# A nanobody against a DUF3253 domain-containing protein

An arginine on a helix marks one side of this site on a DUF3253 domain-containing protein, where it meets the starting nanobody's CDR2. Nothing here has been made or assayed: structures and outcomes alike are computed.

Target: MSCVSDEQVRACILVMCAERGTEKSVCPSECARRLAEGHHDAWRGLMAVVREQGAQLAHDGRIHVLQKNQRVDPRTARGPIRYRIARAEQQQQQQQHQHQQQQ

Starting nanobody: QVQLVESGGGLVQPGRSLRLSCAASGYTLENSANAWYRQAPGKQRELVASILNPRFISYADSVKGRFTISRDNGKNTVYLQMNSLKPEDTAVYYCNVAAKNYWGQGTQVTVSS

Predicted structure:
């Protein structure tokens, strides 16, 4: 059974949110299933780490955690949640890119 | 100190191919998802392709079937093979390490008659 690191889980969430764009969202189970692809039932075992890394990304301002299309605190939210790329994250990436090019 | 260095861009005629490379130093690419983005003048940057591992690869709809992302972990390098290039593929292409938000300087691809 291959290991999936916390960094890889975060990367998966970020890439899937970026693919979906600023107007749509991704549920945690979509991320877990993508990480577990090729291992039929393994995705359920990844749900806890996906939710933990999603909460960390939200704390860092890289994504938003949503319920009923409204931003919520992942530590207190109950019931189904979704992830969406943060608009500030998209703007920050462009600013960091310009900074790196200036050297 | 982390560096991502893109290469392989250029001016080509429609229907031709280019292969972009992104060589990393100071960071092991296998530890995260690597992506290619592109940005045309006056447009927002868009995701083109991403790879976490050989079973976790995705493409934008506009490039599916024409572009292939791959990674050589031994060379710590990510590639984008771009076939059947079209004028709408004209953009600056950037290599990215998603989890760390590292970016290369970009390489220009121009597809024109």
């Amino acid at each position: 059974m291959s290991c999936v690191s916390d960094e890889q889980v975060r990367a998966c969430i970020l890439v899937m949110c970026a693919e979906r764009g600023t107007e749509k969202s991704v549920c945690p189970s979509e991320c877990a299933r993508r990480l577990a692809e090729g291992h039929h039932d393994a995705w359920r075992g990844l749900m806890a780490v996906v939710r933990e890394q999603g909460a960390q990304l939200a704390h860092d301002g890289r994504i938003h955690v949503l319920q009923k299309n409204q931003r919520v605190d992942p530590r207190t939210a109950r019931g189904p949640i979704r992830y969406r790329i943060a608009r500030a994250e998209q703007q920050q990436q462009q600013q960091q890119h310009q900074h790196q090019q200036q050297q | 100190q982390v560096q991502l260095v893109e290469s392989g861009g250029g001016l080509v005629q429609p229907g031709r191919s280019l292969r972009l490379s992104c060589a990393a130093s100071g960071y092991t690419l296998e530890n995260s998802a690597n992506a290619w983005y592109r940005q045309a003048p006056g447009k927002q940057r868009e995701l083109v392709a991403s790879i976490l591992n050989p079973r976790f690869i995705s493409y934008a709809d506009s490039v599916k079937g024409r572009f292939t992302i791959s990674r050589d972990n031994g060379k710590n390098t990510v590639y984008l093979q771009m076939n059947s290039l079209k004028p709408e593929d004209t953009a600056v292409y950037y290599c990215n390490v998603a989890a760390k938000n590292y970016w290369g300087q970009g390489t220009q691809v121009t597809v024109s008659s």

Numbering is sequential along each chain and follows no antibody scheme. Each mutant is built on, and compared with, the best design so far, called the template.

## 1. A98V

This CDR3 swap is predicted to be helpful. Alanine offers only a backbone hydrogen bond to target R62. Valine keeps that bond and settles against target A11, L14 and V15, so covering this nonpolar patch probably explains the gain. The mutant becomes the template.

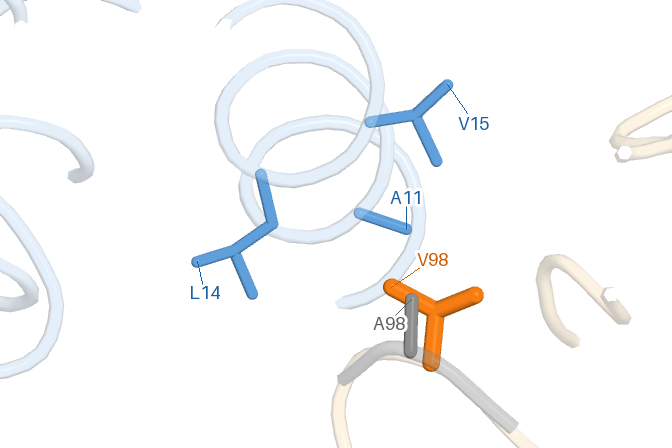
A98V beside target A11, L14 and V15, with the old side chain gray, the new one orange and the target's residues blue. Dashes in these pictures mark polar contacts in a single prediction; the text goes by what most predictions agree on, which may be fewer bonds.

## 2. L52K/I57P/A99P/N101W

These CDR2 and CDR3 swaps are predicted to be very harmful. No reliable pose emerges. In the template, L52 touches target Q8, N101 bonds to target Q93, and the backbones of I57 and A99 bond to target R34 and R62. Proline lacks an amide hydrogen and restricts the backbone, which may matter, but no swap is isolated.

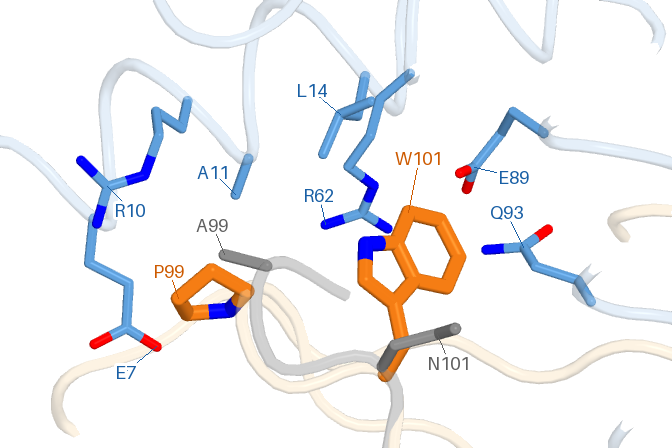
N101W and A99P laid onto the earlier pose, near target E7, R62 and Q93.

## 3. Y27N/F56I/S58D/A99F

Spread over all three CDRs, this set is predicted to be severely harmful. The mutant's placement is uncertain. It alters Y27's hydrogen-bonding side chain at target E7 and F56's ring against target C12, R34 and L35. Aspartate might repel target E19, which S58 bonds to, and phenylalanine might crowd A99's spot by target E7 and A11.

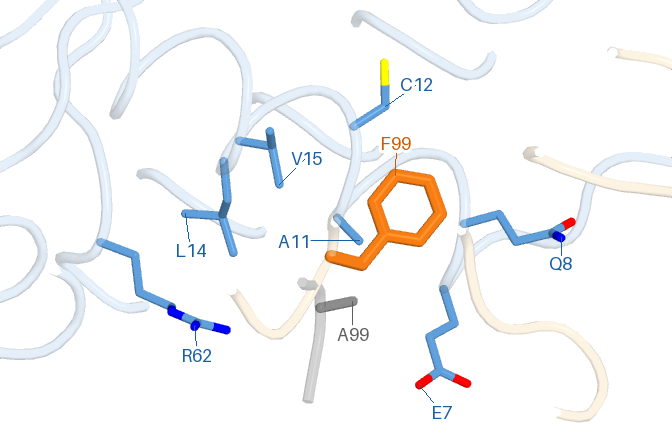
A99F near target E7, A11 and R62.

## 4. F56N

In CDR2, F56N is predicted to be helpful. The ring's contacts with target C12, R34 and L35 give way to hydrogen bonds with R34's side chain and backbone. Binder S58 also gains a bond to that arginine, while I57 loses one, and L52 moves from target Q8 to A11. A small amide apparently suits the arginine better than a ring. This is the new template.

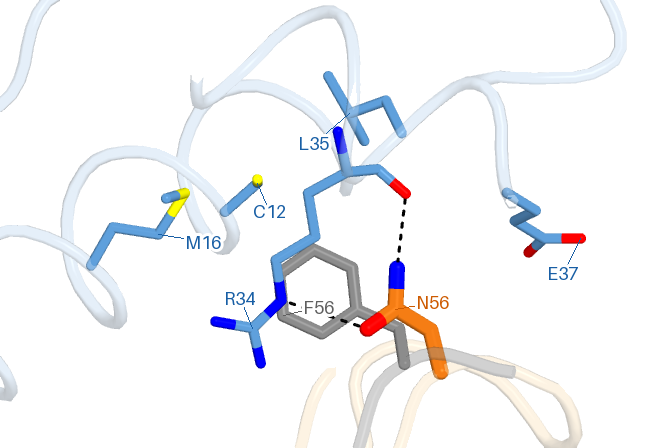
F56N with target C12, R34 and L35.

## 5. Y27H/L52M/N53K/K100V

The combination is predicted to be harmful. In CDR2, K53 loses asparagine's hydrogen bond to target E37, M52 keeps target C12 but leaves A11, and N56 lets go of target R34's backbone. H27 in CDR1 still bonds to target E7, which position 100 in CDR3 only grazes either way. The CDR2 losses are the likelier cause.

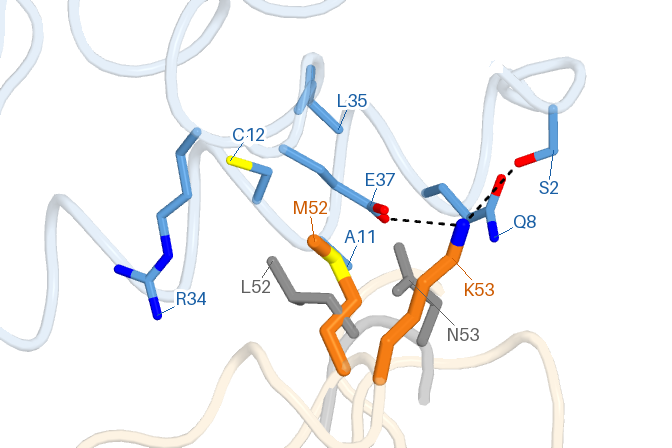
L52M and N53K among target Q8, A11, C12 and E37.

## 6. N53T/R55Y/N56W/A99W

This mutant is predicted to be strongly harmful. In CDR2, target E37 loses its hydrogen bond from N53 and salt bridge from R55. W56 lies against target C12, M16 and R34 without asparagine's bonds, while W99 in CDR3 additionally reaches target R10. The pose shifts, and S58 releases target E19. The added aromatic surface apparently cannot replace the polar pairings.

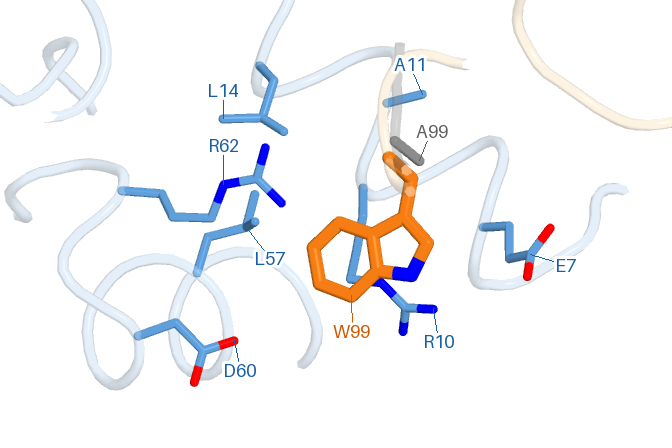
A99W beside target E7, R10, A11 and R62.

## 7. N31D/A33P/N34V/L52I

Together, these CDR1 and CDR2 swaps are predicted to be helpful. Where A33 only brushes target A11, proline rests against target E7, Q8 and A11. I52 keeps target C12 and trades A11 for Q8. The pose shifts, and binder S32 gains a hydrogen bond to target E7. Binder positions 31 and 34 make little or no contact, before or after. A closer fit along the helix is plausible, though credit belongs to the set. All four swaps enter the template.

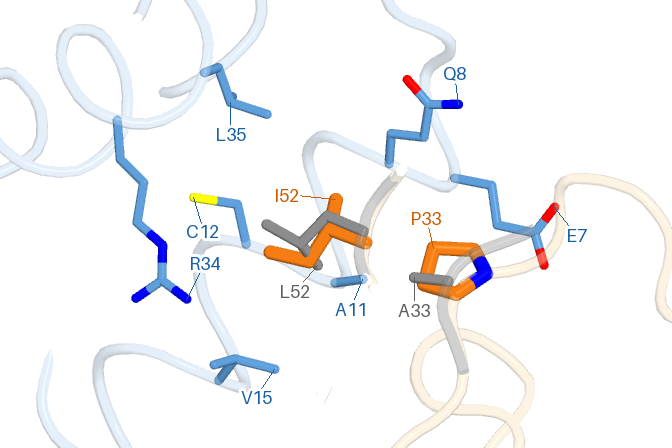
L52I and A33P against target E7, Q8, A11 and C12.

## 8. P33S/R55N/S58D/V98W

These swaps across the CDRs are predicted to be very harmful. With no dependable pose, explanations are guesses. The mutant removes P33's ring from the helix and changes R55, which bonds to target E37's backbone. It also replaces S58, partner of target E19 and R34, with an acid, and puts a bulky ring where valine fits target A11, L14 and V15.

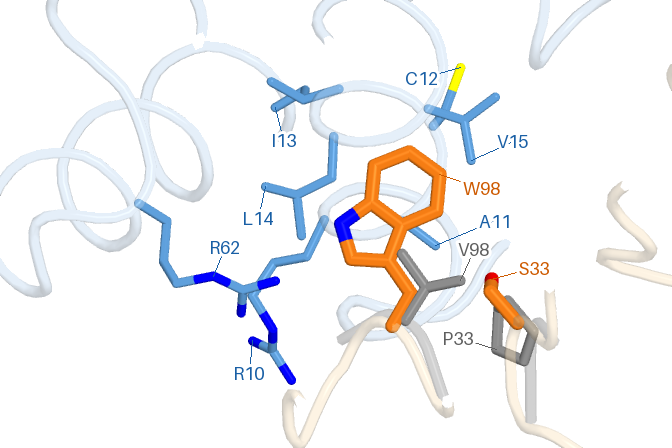
V98W and P33S laid onto the earlier pose, near target A11, L14 and V15.

## 9. D31R

Reversing this CDR1 charge is predicted to be harmless, with no gain. The pose moves, but both side chains merely skim target Q8, probably too loosely for charge to matter. The template keeps D31.

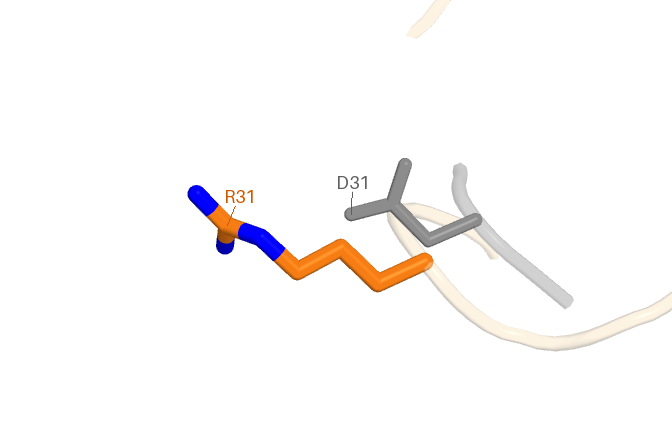
D31R, with no target residue close enough to be drawn.

## 10. S58R

This CDR2 swap is predicted to be neutral. Serine's hydrogen bonds to target E19 and R34 disappear. Arginine forms a salt bridge with target E37 but sits against the like-charged R34, so gains and losses may cancel. S58 stays.

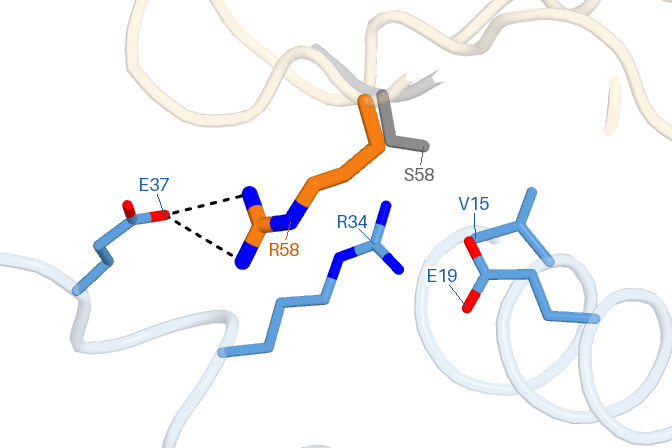
S58R among target E19, R34 and E37.

## 11. Y102W

A larger ring in CDR3 is predicted to be harmless, though no better. Tyrosine has no steady contact, and tryptophan only grazes target Q100, suggesting a peripheral position. Binder W103 gains target Q93 while Y27 loses its bond to target E7. The template stands.

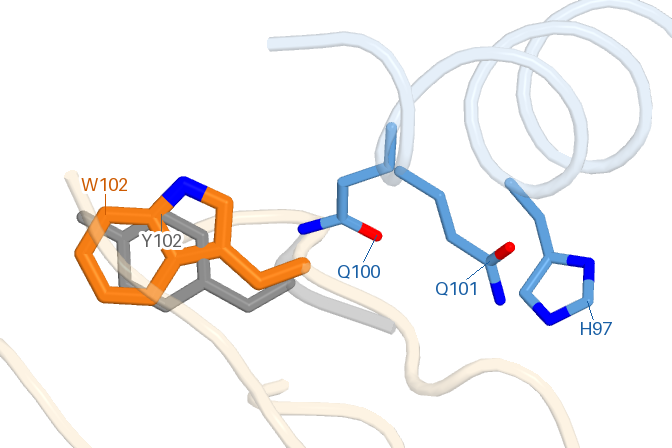
Y102W near target H97, Q100 and Q101.

## 12. V98I

The prediction for this CDR3 swap is no real change. Isoleucine keeps target A11 and L14 and the backbone bond to target R62. Target V15 passes to binder I52, so the patch stays covered. V98 remains.

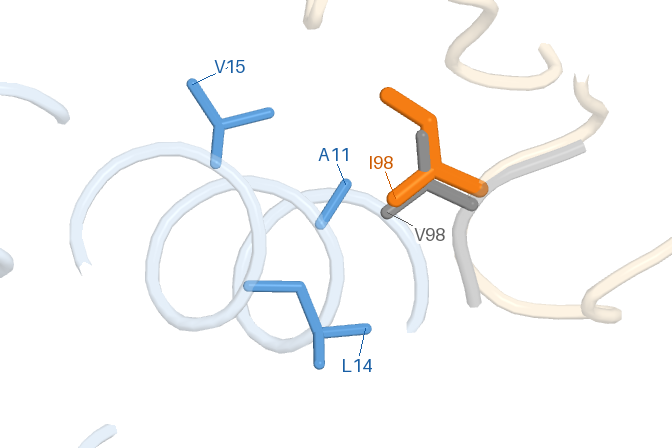
V98I against target A11, L14 and V15.

## 13. S58N

Asparagine at this CDR2 position is predicted to be harmless. It loses serine's bonds to target E19 and R34, and N56 loses its bond to that arginine's side chain. Binder L47 and I52 gain contact with target V15, perhaps compensating. Serine's bonds look dispensable, but without a gain the template is unchanged.

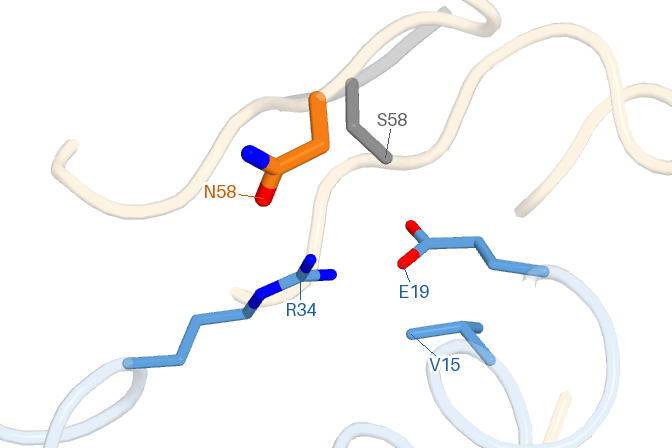
S58N near target V15, E19 and R34.

## 14. N101D

Adding this CDR3 charge is predicted to make little difference. A hydrogen bond to target R62 becomes a salt bridge, possibly worth no more once the cost of shedding water is paid. N101 is retained.

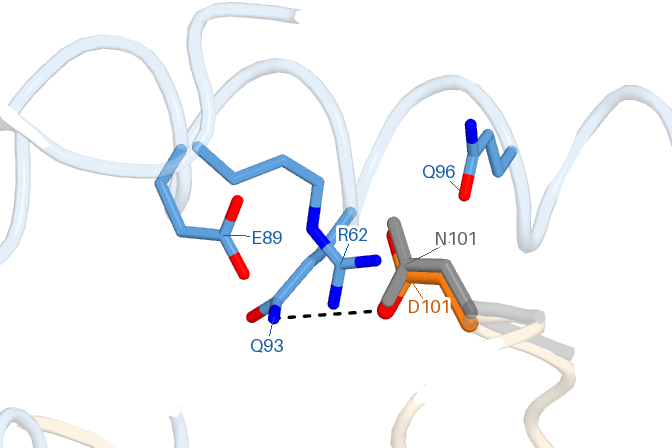
N101D with target R62, E89 and Q93.

## 15. V98E

This CDR3 swap is predicted to be harmless. Glutamate leaves target L14 but keeps A11 and V15, presumably through its carbon stem, along with the backbone bond to target R62. A new salt bridge from K100 to target E7, and framework L47's contacts with target V15 and A18, may offset burying some charge. The template keeps valine.

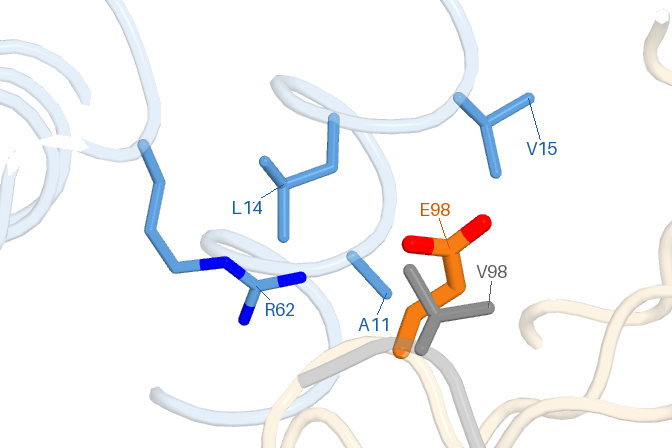
V98E beside target A11, L14, V15 and R62.

## 16. P33A/N53T/N56F/V98I

This set, spanning the CDRs, is predicted to be harmful. A33 loses proline's fit along the helix, and F56 trades hydrogen bonds with target R34 for contact with C12, M16 and R34. The pose shifts, and S58 also releases that arginine. T53 moves closer to target Q8, and I98 keeps valine's contacts. Since V98I alone is neutral and F56N is helpful, the return to phenylalanine is a reasonable suspect.

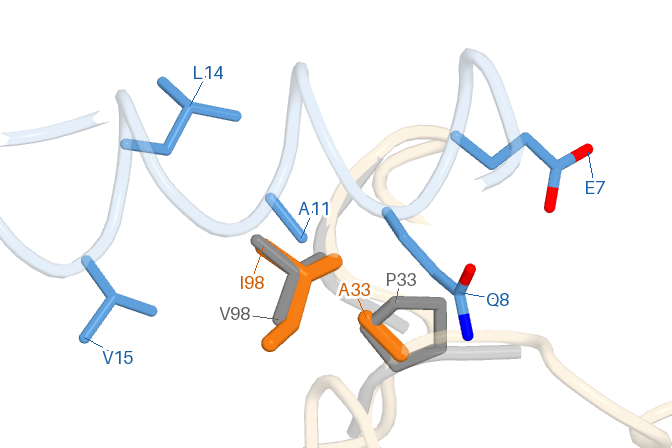
V98I and P33A near target E7, Q8, A11, L14 and V15.

## 17. S32D/R55Y/K100I/N101Y

These swaps are predicted to be severely harmful. In CDR1, D32 replaces a hydrogen bond to target E7 with a like charge. Y55 in CDR2 loses the bond to target E37's backbone. In CDR3, I100 makes no steady contact, and Y101 lies against target R62, E89 and Q92 without asparagine's bond. The pose shifts, parting Y27 from target E7 and V98's backbone from target R62. Repulsion may contribute, but the causes cannot be separated.

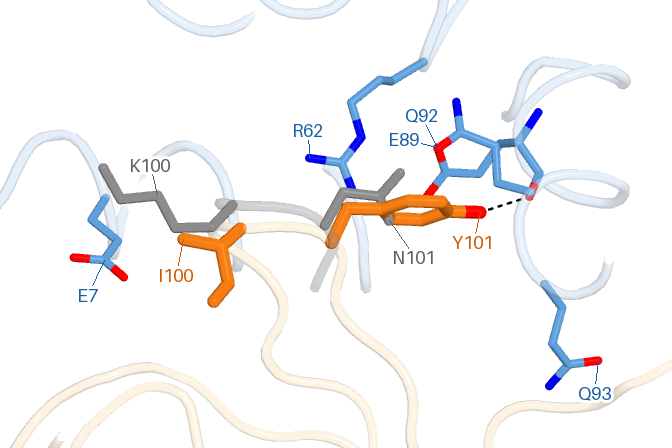
N101Y and K100I near target E7, R62, E89 and Q92.

## What this target wants

The best design is mutant 7, carrying N31D/A33P/N34V/L52I/F56N/A98V. It has a confidently modelled interface and is predicted to be far better than the start.

Final nanobody: QVQLVESGGGLVQPGRSLRLSCAASGYTLEDSPVAWYRQAPGKQRELVASIINPRNISYADSVKGRFTISRDNGKNTVYLQMNSLKPEDTAVYYCNVVAKNYWGQGTQVTVSS

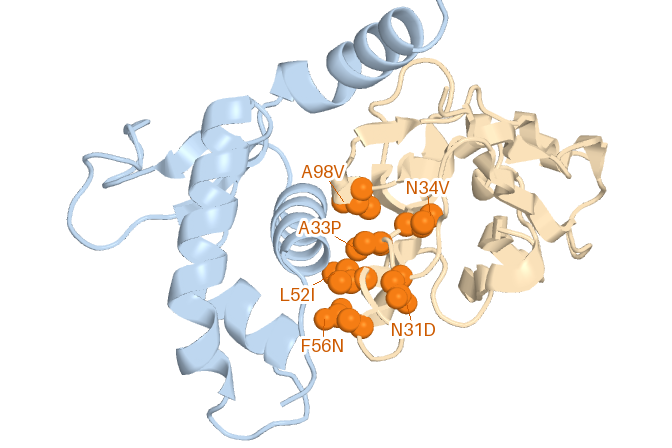
The final complex, with the target pale blue, the binder pale orange and side chains that differ from the start as orange spheres.

The predictions favor a medium-sized side chain at binder position 98, covering target A11, L14 and V15 while its backbone bonds to R62. Valine serves, and isoleucine or even glutamate is tolerated. At binder position 56, they favor asparagine, hydrogen-bonded to target R34. P33 and I52 fit the helix around target Q8, though their support comes only from a combined mutant. Hydrogen-bond donors at binder positions 27 and 32 meet target E7, and asparagine or aspartate at 101 pairs with target R62. Binder positions 31, 58 and 102 allow some variation.

The predictions disfavor phenylalanine at binder position 56. More tentatively, since these appear only in combinations, they argue against acids at binder positions 32 and 58, large rings at 98 and 99, prolines at 57 and 99, and giving up R55's hold on target E37.